Scientist: The target is 50S ribosomal protein L29 from Yersiniaceae: MDIKYELVSMGNGVESLLLGNKATGFRIKHNRLMNRFEVSGAGKLKFVRRRAQANKAVVSLFERAVRAKK

The starting nanobody, numbered sequentially, is: EVQLVESGGGLVQPGGSLRLSCAASGRTNSTVIMAWYRQAPGKGRELVAGIYWQGDTWYADSVKGRFTISRDNAKNTLYLQMNSLRPEDTAVYYCVAIALRSSSADATDSKIPKYWGQGTLVTVSS

Predicted structure:
């Protein structure tokens, strides 16, 4: 097993964030109708317009949630 | 920013047991995975067991049923209980912590900070 972040397509414009082959519970949805990316997990929801912003936000939200539980 | 010190290695006969410890210090609240790796003579490092941020555990097939990873959060200590040891378990065992990032990284960046201990030698021989 390689320990790294990965985005795995779940279909329908949704990508799940994994770390070390385990789902983090965070995801990115590309909403083409609203022309935005919707980043969600642990009761949080963030909208961004660019893929690069979504890729950063999904990690940031996950890591913040991990820190908050400790 | 995380320091890791392993202990508990030694010489043991086949079928024996050892418990490895890994004391963590520094920014220990910055880790999402802790794991044990091992490196046998002449081979690459391999992941042996890990414990995820939510407490779930994972084991390499070669050690399932024989090794148990655990963590004491109050003592910031990671353990590996090794039972039914075999000569092929002979290796230097490393404690590894996978850290949360302090910089802008994203889900496509495969570089995740890893902190390694110095290793502890386990020799299984008659």
């Amino acid at each position: 097993m390689d320990i790294k972040y990965e985005l795995v397509s779940m279909g329908n414009g949704v990508e799940s964030l994994l770390l070390g082959n385990k789902a983090t519970g965070f995801r990115i949805k590309h909403n083409r109708l609203m022309n935005r990316f919707e980043v969600s997990g642990a009761g949080k929801l963030k909208f961004v317009r660019r893929r690069a912003q979504a890729n950063k936000a999904v990690v940031s939200l996950f890591e913040r949630a991990v820190r908050a539980k400790k | 920013e995380v320091q890791l010190v392993e202990s508990g290695g030694g010489l043991v006969q086949p079928g024996g047991s050892l418990r490895l410890s890994c004391a963590a210090s520094g920014r220990t609240n910055s880790t999402v995975i802790m794991a044990w790796y091992r490196q046998a003579p002449g081979k690459g490092r391999e992941l042996v067991a890990g414990i995820y941020w939510q407490g779930d555990t994972w084991y390499a097939d070669s050690v399932k049923g024989r090794f148990t990873i655990s963590r004491d959060n109050a003592k910031n200590t990671l353990y590996l209980q090794m039972n039914s040891l075999r000569p092929e378990d002979t290796a230097v065992y490393y404690c590894v912590a996978i850290a949360l990032r302090s910089s802008s990284a994203d889900a496509t960046d495969s570089k995740i900070p890893k902190y390694w201990g110095q290793g502890t030698l386990v020799t299984v021989s008659s």

Colleague: Every structure and outcome here is computed, and none is measured.

Scientist: What comes of the binder's Gln54 to Asp in CDR2 with Asp106 to Ser in CDR3?

Colleague: A large predicted gain, making this design the incumbent. Gln54 only grazes the target's Lys22, whereas negatively charged Asp forms a salt bridge with it. Ser106 loosens the contact with target Asn55 and Lys56. The charge pair plausibly helps, but neither replacement is tested alone.

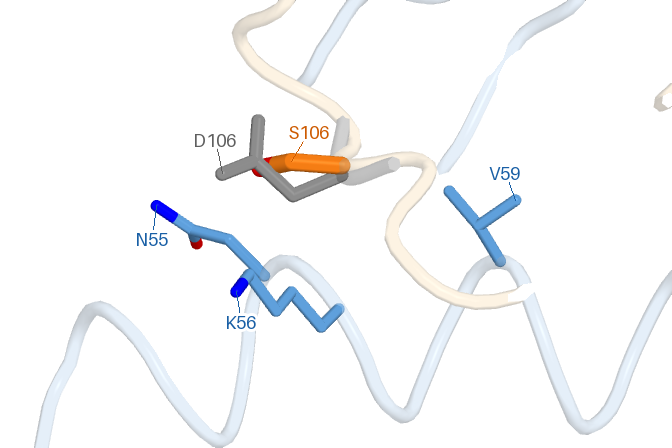
Asp106 to Ser, with the old side chain gray, the new one orange, and target Asn55, Lys56 and Val59 blue. In every panel, a dashed line is a polar contact in that particular model; the description keeps to bonds found in a majority of the models.

Scientist: And Ser110 to Gly with Ile112 to Leu, both in CDR3?

Colleague: That design is predicted to bind better, so both carry forward. Unlike Ser, Gly110 makes a backbone hydrogen bond with the target's Tyr5. Leu112 keeps Ile's contact with Tyr5, trades target Lys4 for Leu19, and bonds backbone to backbone with Ile3. Together they may fit the loop more closely along the target's strand.

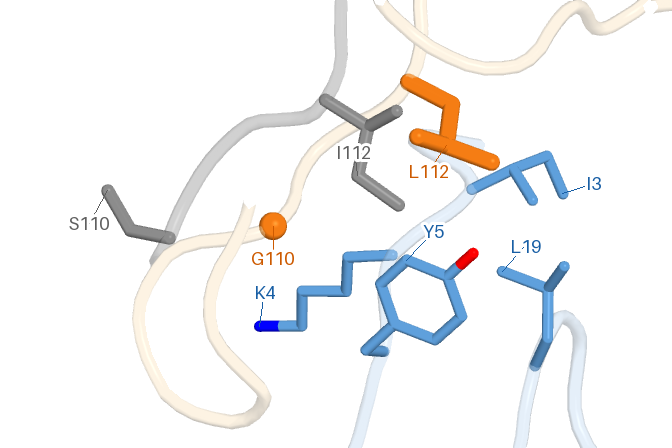
Ser110 to Gly and Ile112 to Leu beside target Ile3, Lys4, Tyr5 and Leu19.

Scientist: How about Trp53 to Glu in CDR2?

Colleague: The predicted loss is large. Trp53 spreads across the target's Leu19, Lys22, Thr24, Phe62 and Val66, and with Glu the binder cannot be reliably placed. A smaller, charged group presumably cannot cover this largely hydrophobic patch.

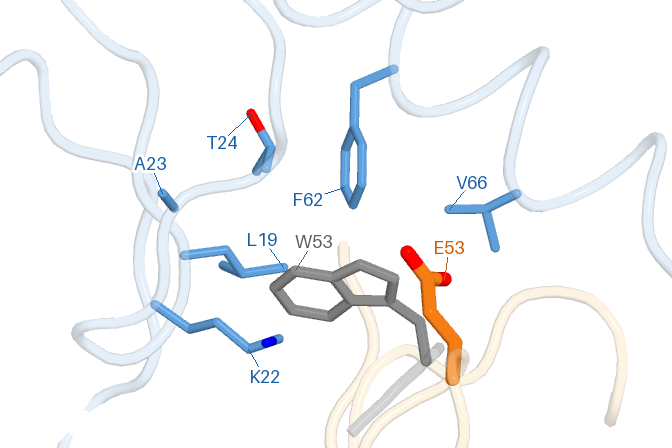
Trp53 to Glu, laid onto the incumbent's pose, with target Leu19, Lys22, Phe62 and Val66.

Scientist: What about Asn29 to Tyr in CDR1 with Gly110 to Asn?

Colleague: Predicted binding is about the same, and the incumbent stays. Either residue at 29 only brushes the target's Lys70. Asn110 rests against target Lys4 and Tyr5 and still hydrogen-bonds to Tyr5's backbone, so glycine seems dispensable here.

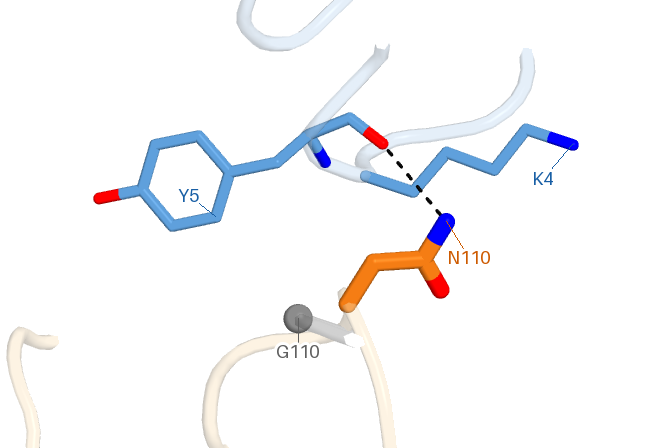
Gly110 to Asn beside target Lys4 and Tyr5.

Scientist: Suppose Asn29 to Trp comes with Leu100 to Glu in CDR3?

Colleague: The design is predicted to bind much worse. Leu100 lies against the target's helix at Glu63 and Arg67, while Glu100 makes a backbone bond to target Ala23 in a different binding arrangement. Trp29 finds no lasting contact. Repulsion from Glu63 may contribute, though the replacements' effects cannot be separated.

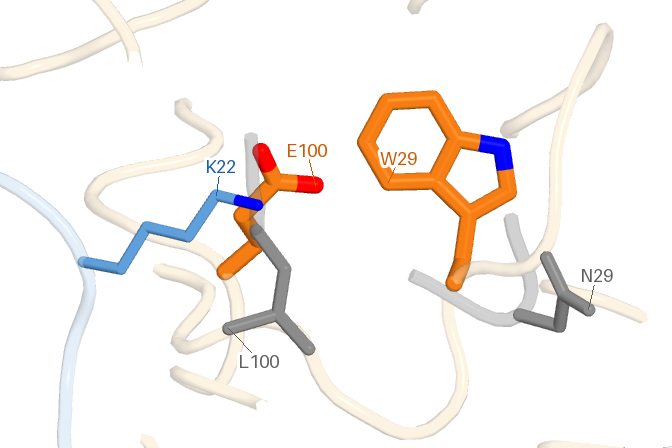
Leu100 to Glu and Asn29 to Trp with target Lys22, the old binder laid onto the new pose.

Scientist: What does Ile98 to Leu do in CDR3?

Colleague: It brings a predicted loss. Both side chains touch the target's Ile3, but the binder's Leu112 loses its backbone bond to that residue. The altered branching may disturb the loop's fit.

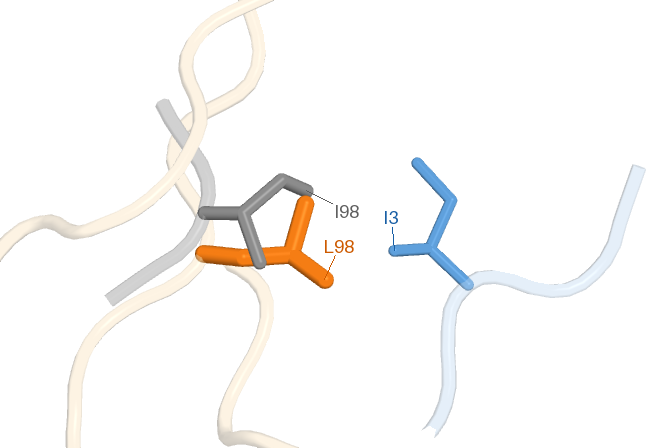
Ile98 to Leu beside target Ile3.

Scientist: And Ile98 to Asp?

Colleague: This one is predicted to bind better and becomes the incumbent. Asp hardly reaches the target's Ile3, and the binder shifts. Its Val32 gains contact with target Glu63, and its Ile33 with Met1 and Leu19, while its Leu100 leaves the helix. The benefit may come from that repositioning, since Asp's own contacts don't explain it.

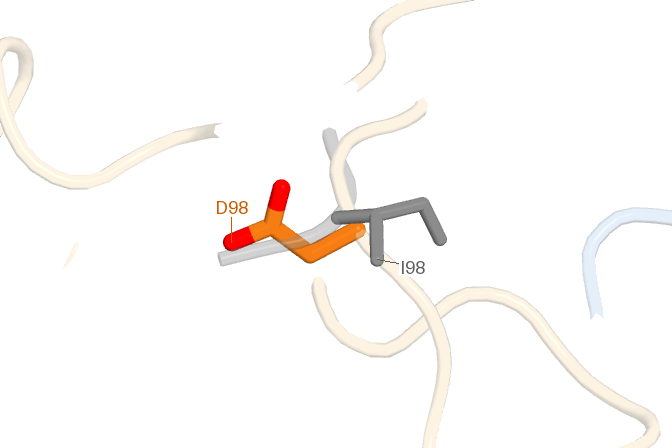
Ile98 to Asp, the old binder laid onto the new pose, with no target residue near enough to draw.

Scientist: How does Val32 to Asn in CDR1 fare?

Colleague: It is predicted to bind far worse. Val32 nestles among the target's Leu19, Phe62, Glu63 and Val66, and Asn leaves the binding geometry uncertain. Burying a polar amide among mostly hydrophobic neighbours is probably costly.

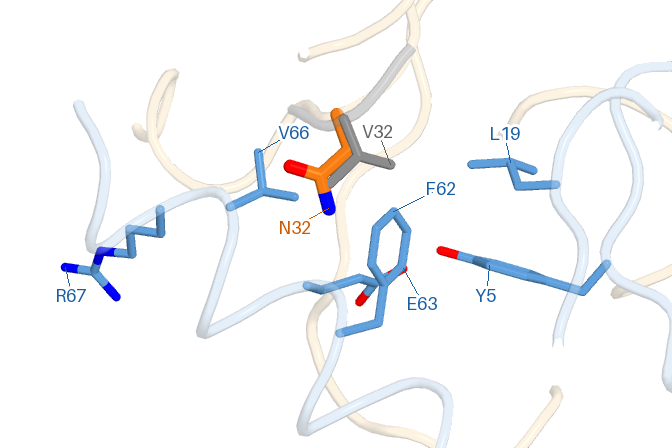
Val32 to Asn, laid onto the incumbent's pose, with target Leu19, Phe62, Glu63 and Val66.

Scientist: What follows from Asn29 to Gln with Arg101 to Glu in CDR3?

Colleague: A large predicted loss, with no dependable model of the complex. Asn29 is peripheral, but Arg101 leans on the target's Val59, hydrogen-bonds to Ser60 and forms a salt bridge with Glu63. Reversing that charge is the likelier cause, though it isn't isolated.

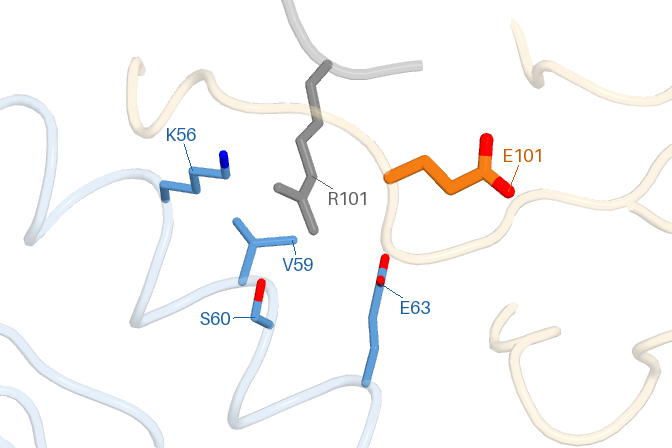
Arg101 to Glu, laid onto the incumbent's pose, with target Lys56, Val59, Ser60 and Glu63.

Scientist: And Trp58 to Phe in CDR2 with Ser106 to Asp?

Colleague: Binding is predicted to be much worse. Phe58 keeps Trp's contact with the target's Met1 and adds Ile3, but the binder's Ile33 and Tyr52 both lose Met1. Asp106 gives up Ser's faint touch on target Asn55. Disturbed packing around Met1 could matter, as could the added charge.

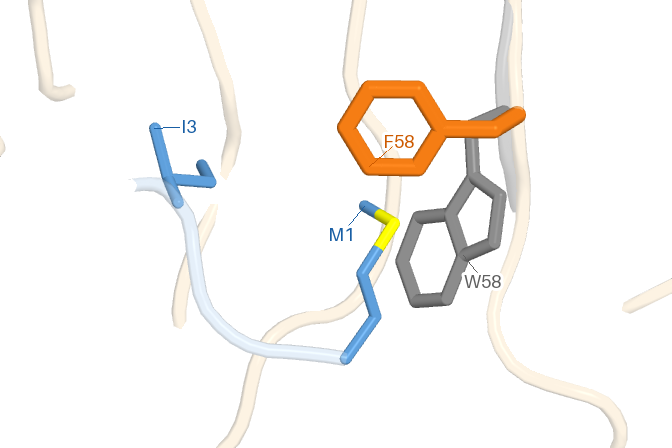
Trp58 to Phe beside target Met1 and Ile3.

Scientist: What about Asp56 to Glu in CDR2 with Ser106 to Asn?

Colleague: That pair gives a predicted loss. Glu56 preserves the salt bridge to the target's Lys22, and Asn106 has no stable partner. The binder shifts, drawing its Val32 away from target Phe62 and Glu63. The longer acid may keep the bridge at the expense of fit, but either replacement could be responsible.

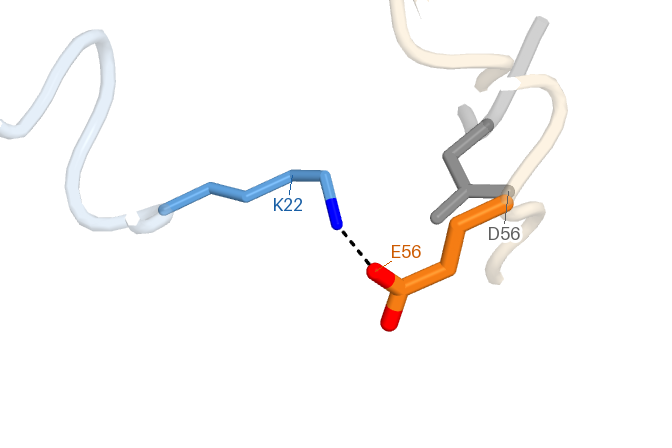
Asp56 to Glu beside target Lys22.

Scientist: How do Asp98 to Tyr and Thr108 to Leu do in CDR3?

Colleague: The design is predicted to bind worse. The old residues only skim the target, whereas Tyr98 meets its Ile3 and bonds to Met1's backbone, and Leu108 sits against its Tyr5, Leu7 and Asn55. However, the binder moves, and its Val32 again loses target Phe62 and Glu63, which may outweigh the new contacts.

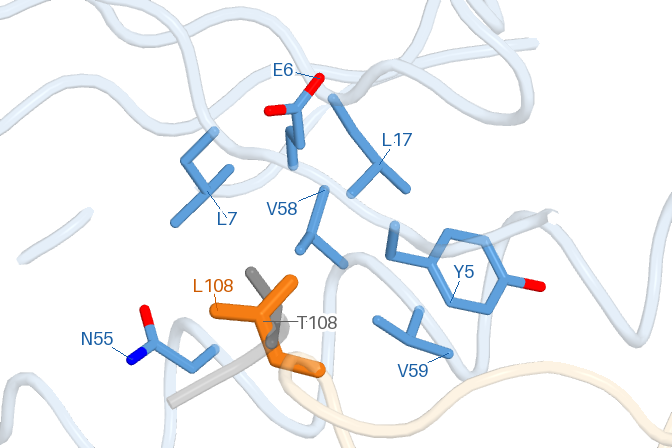
Thr108 to Leu with target Tyr5, Leu7, Asn55 and their neighbours.

Scientist: And Ser106 to Tyr alone?

Colleague: Predicted binding is essentially unchanged, so Ser stays. Ser just reaches the target's Asn55, and Tyr makes no persistent contact, suggesting room for bulk but no reward for it.

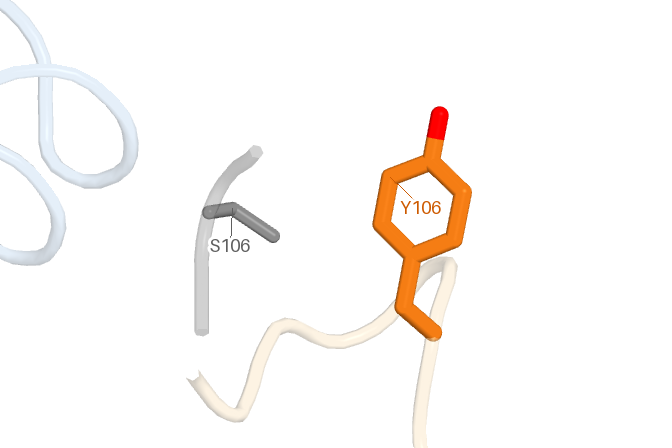
Ser106 to Tyr, the old binder laid onto the new pose, with no target residue near enough to draw.

Scientist: What happens when Trp53 to Glu accompanies Leu112 to Ile?

Colleague: There is a large predicted loss, and no convincing placement of the binder. In this incumbent, Leu112 only grazes the target's Ile3, while Trp53 still covers the hydrophobic patch. Since Glu53 alone gives a similar result, it probably accounts for this one.

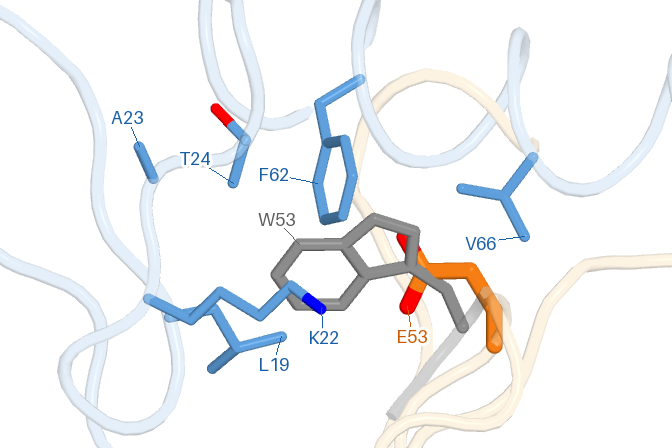
Trp53 to Glu, laid onto the incumbent's pose, with target Leu19, Ala23, Phe62 and Val66.

Scientist: And Thr108 to Asn with Gly110 to Leu?

Colleague: That design is predicted to bind far worse. Asn108 loses Thr's light contact with the target's Tyr5, Glu6 and Leu7. Gly110 brushes target Lys4 and Tyr5, but Leu only Lys4. These small differences explain little, though the binder also shifts, once more separating its Val32 from target Phe62 and Glu63.

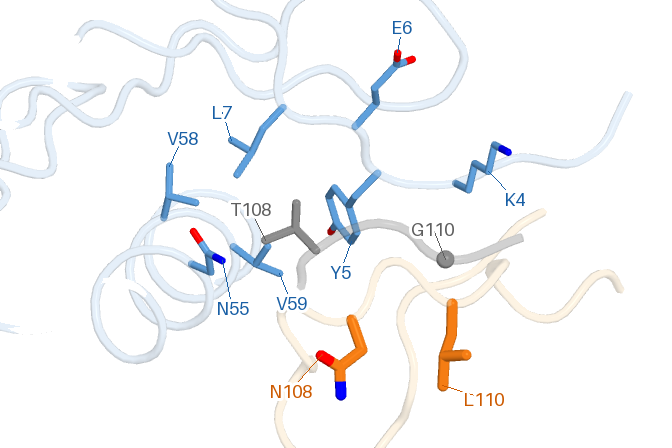
Thr108 to Asn and Gly110 to Leu with target Lys4, Tyr5, Glu6, Leu7 and Asn55.

Scientist: What does Tyr52 to Gln do in CDR2?

Colleague: It causes a large predicted loss. Tyr52 lies against the target's Met1, Gly20 and Lys22 and hydrogen-bonds to Gly20's backbone. With Gln, no trustworthy arrangement emerges. An amide can hydrogen-bond too, but probably lacks the ring's reach and packing surface.

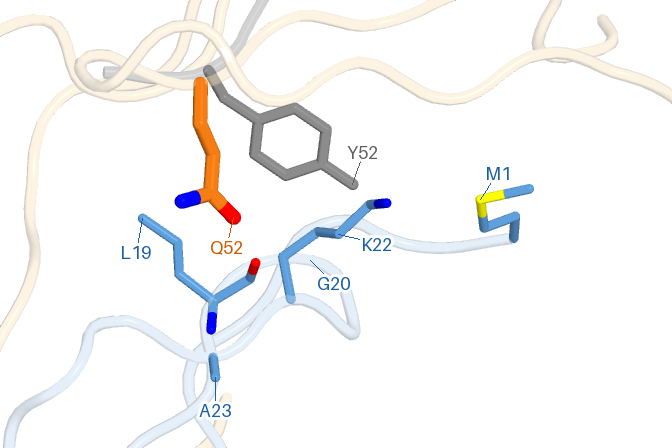
Tyr52 to Gln with target Met1, Leu19, Gly20, Lys22 and Ala23.

Scientist: Which design is best overall?

Colleague: The incumbent carrying Gln54 to Asp, Ile98 to Asp, Asp106 to Ser, Ser110 to Gly and Ile112 to Leu. It is predicted to bind far better than the start, and its interface is confidently modelled.

Its sequence is: EVQLVESGGGLVQPGGSLRLSCAASGRTNSTVIMAWYRQAPGKGRELVAGIYWDGDTWYADSVKGRFTISRDNAKNTLYLQMNSLRPEDTAVYYCVADALRSSSASATDGKLPKYWGQGTLVTVSS

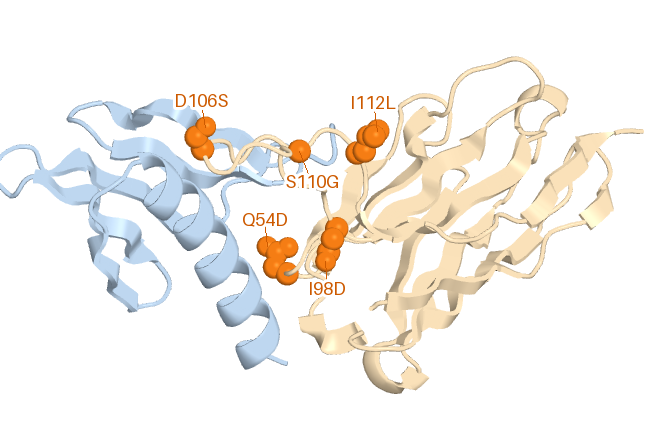
The whole final complex, target pale blue and binder pale orange, with side chains that differ from the start as orange spheres.

Scientist: So what does this target want from a binder?

Colleague: The predictions favor hydrophobic cover for the target's Leu19, Phe62 and Val66, supplied by the binder's Val32 and Trp53. They also favor the aromatic Tyr52 and Trp58 around target Met1, the short acids Asp54 and Asp56 beside target Lys22, and positive Arg101 opposite target Glu63. The evidence for binder positions 54, 56, 58 and 101 comes only from paired replacements. In CDR3, Asp is preferred to Ile or Leu at 98, Gly110 and Leu112 help as a pair, and 106 accepts Ser or Tyr.

They argue against putting polar side chains in place of the binder's Val32, Tyr52 or Trp53, placing acids near the target's Glu63, and adding CDR3 bulk that comes at the cost of Val32's fit against the target's helix.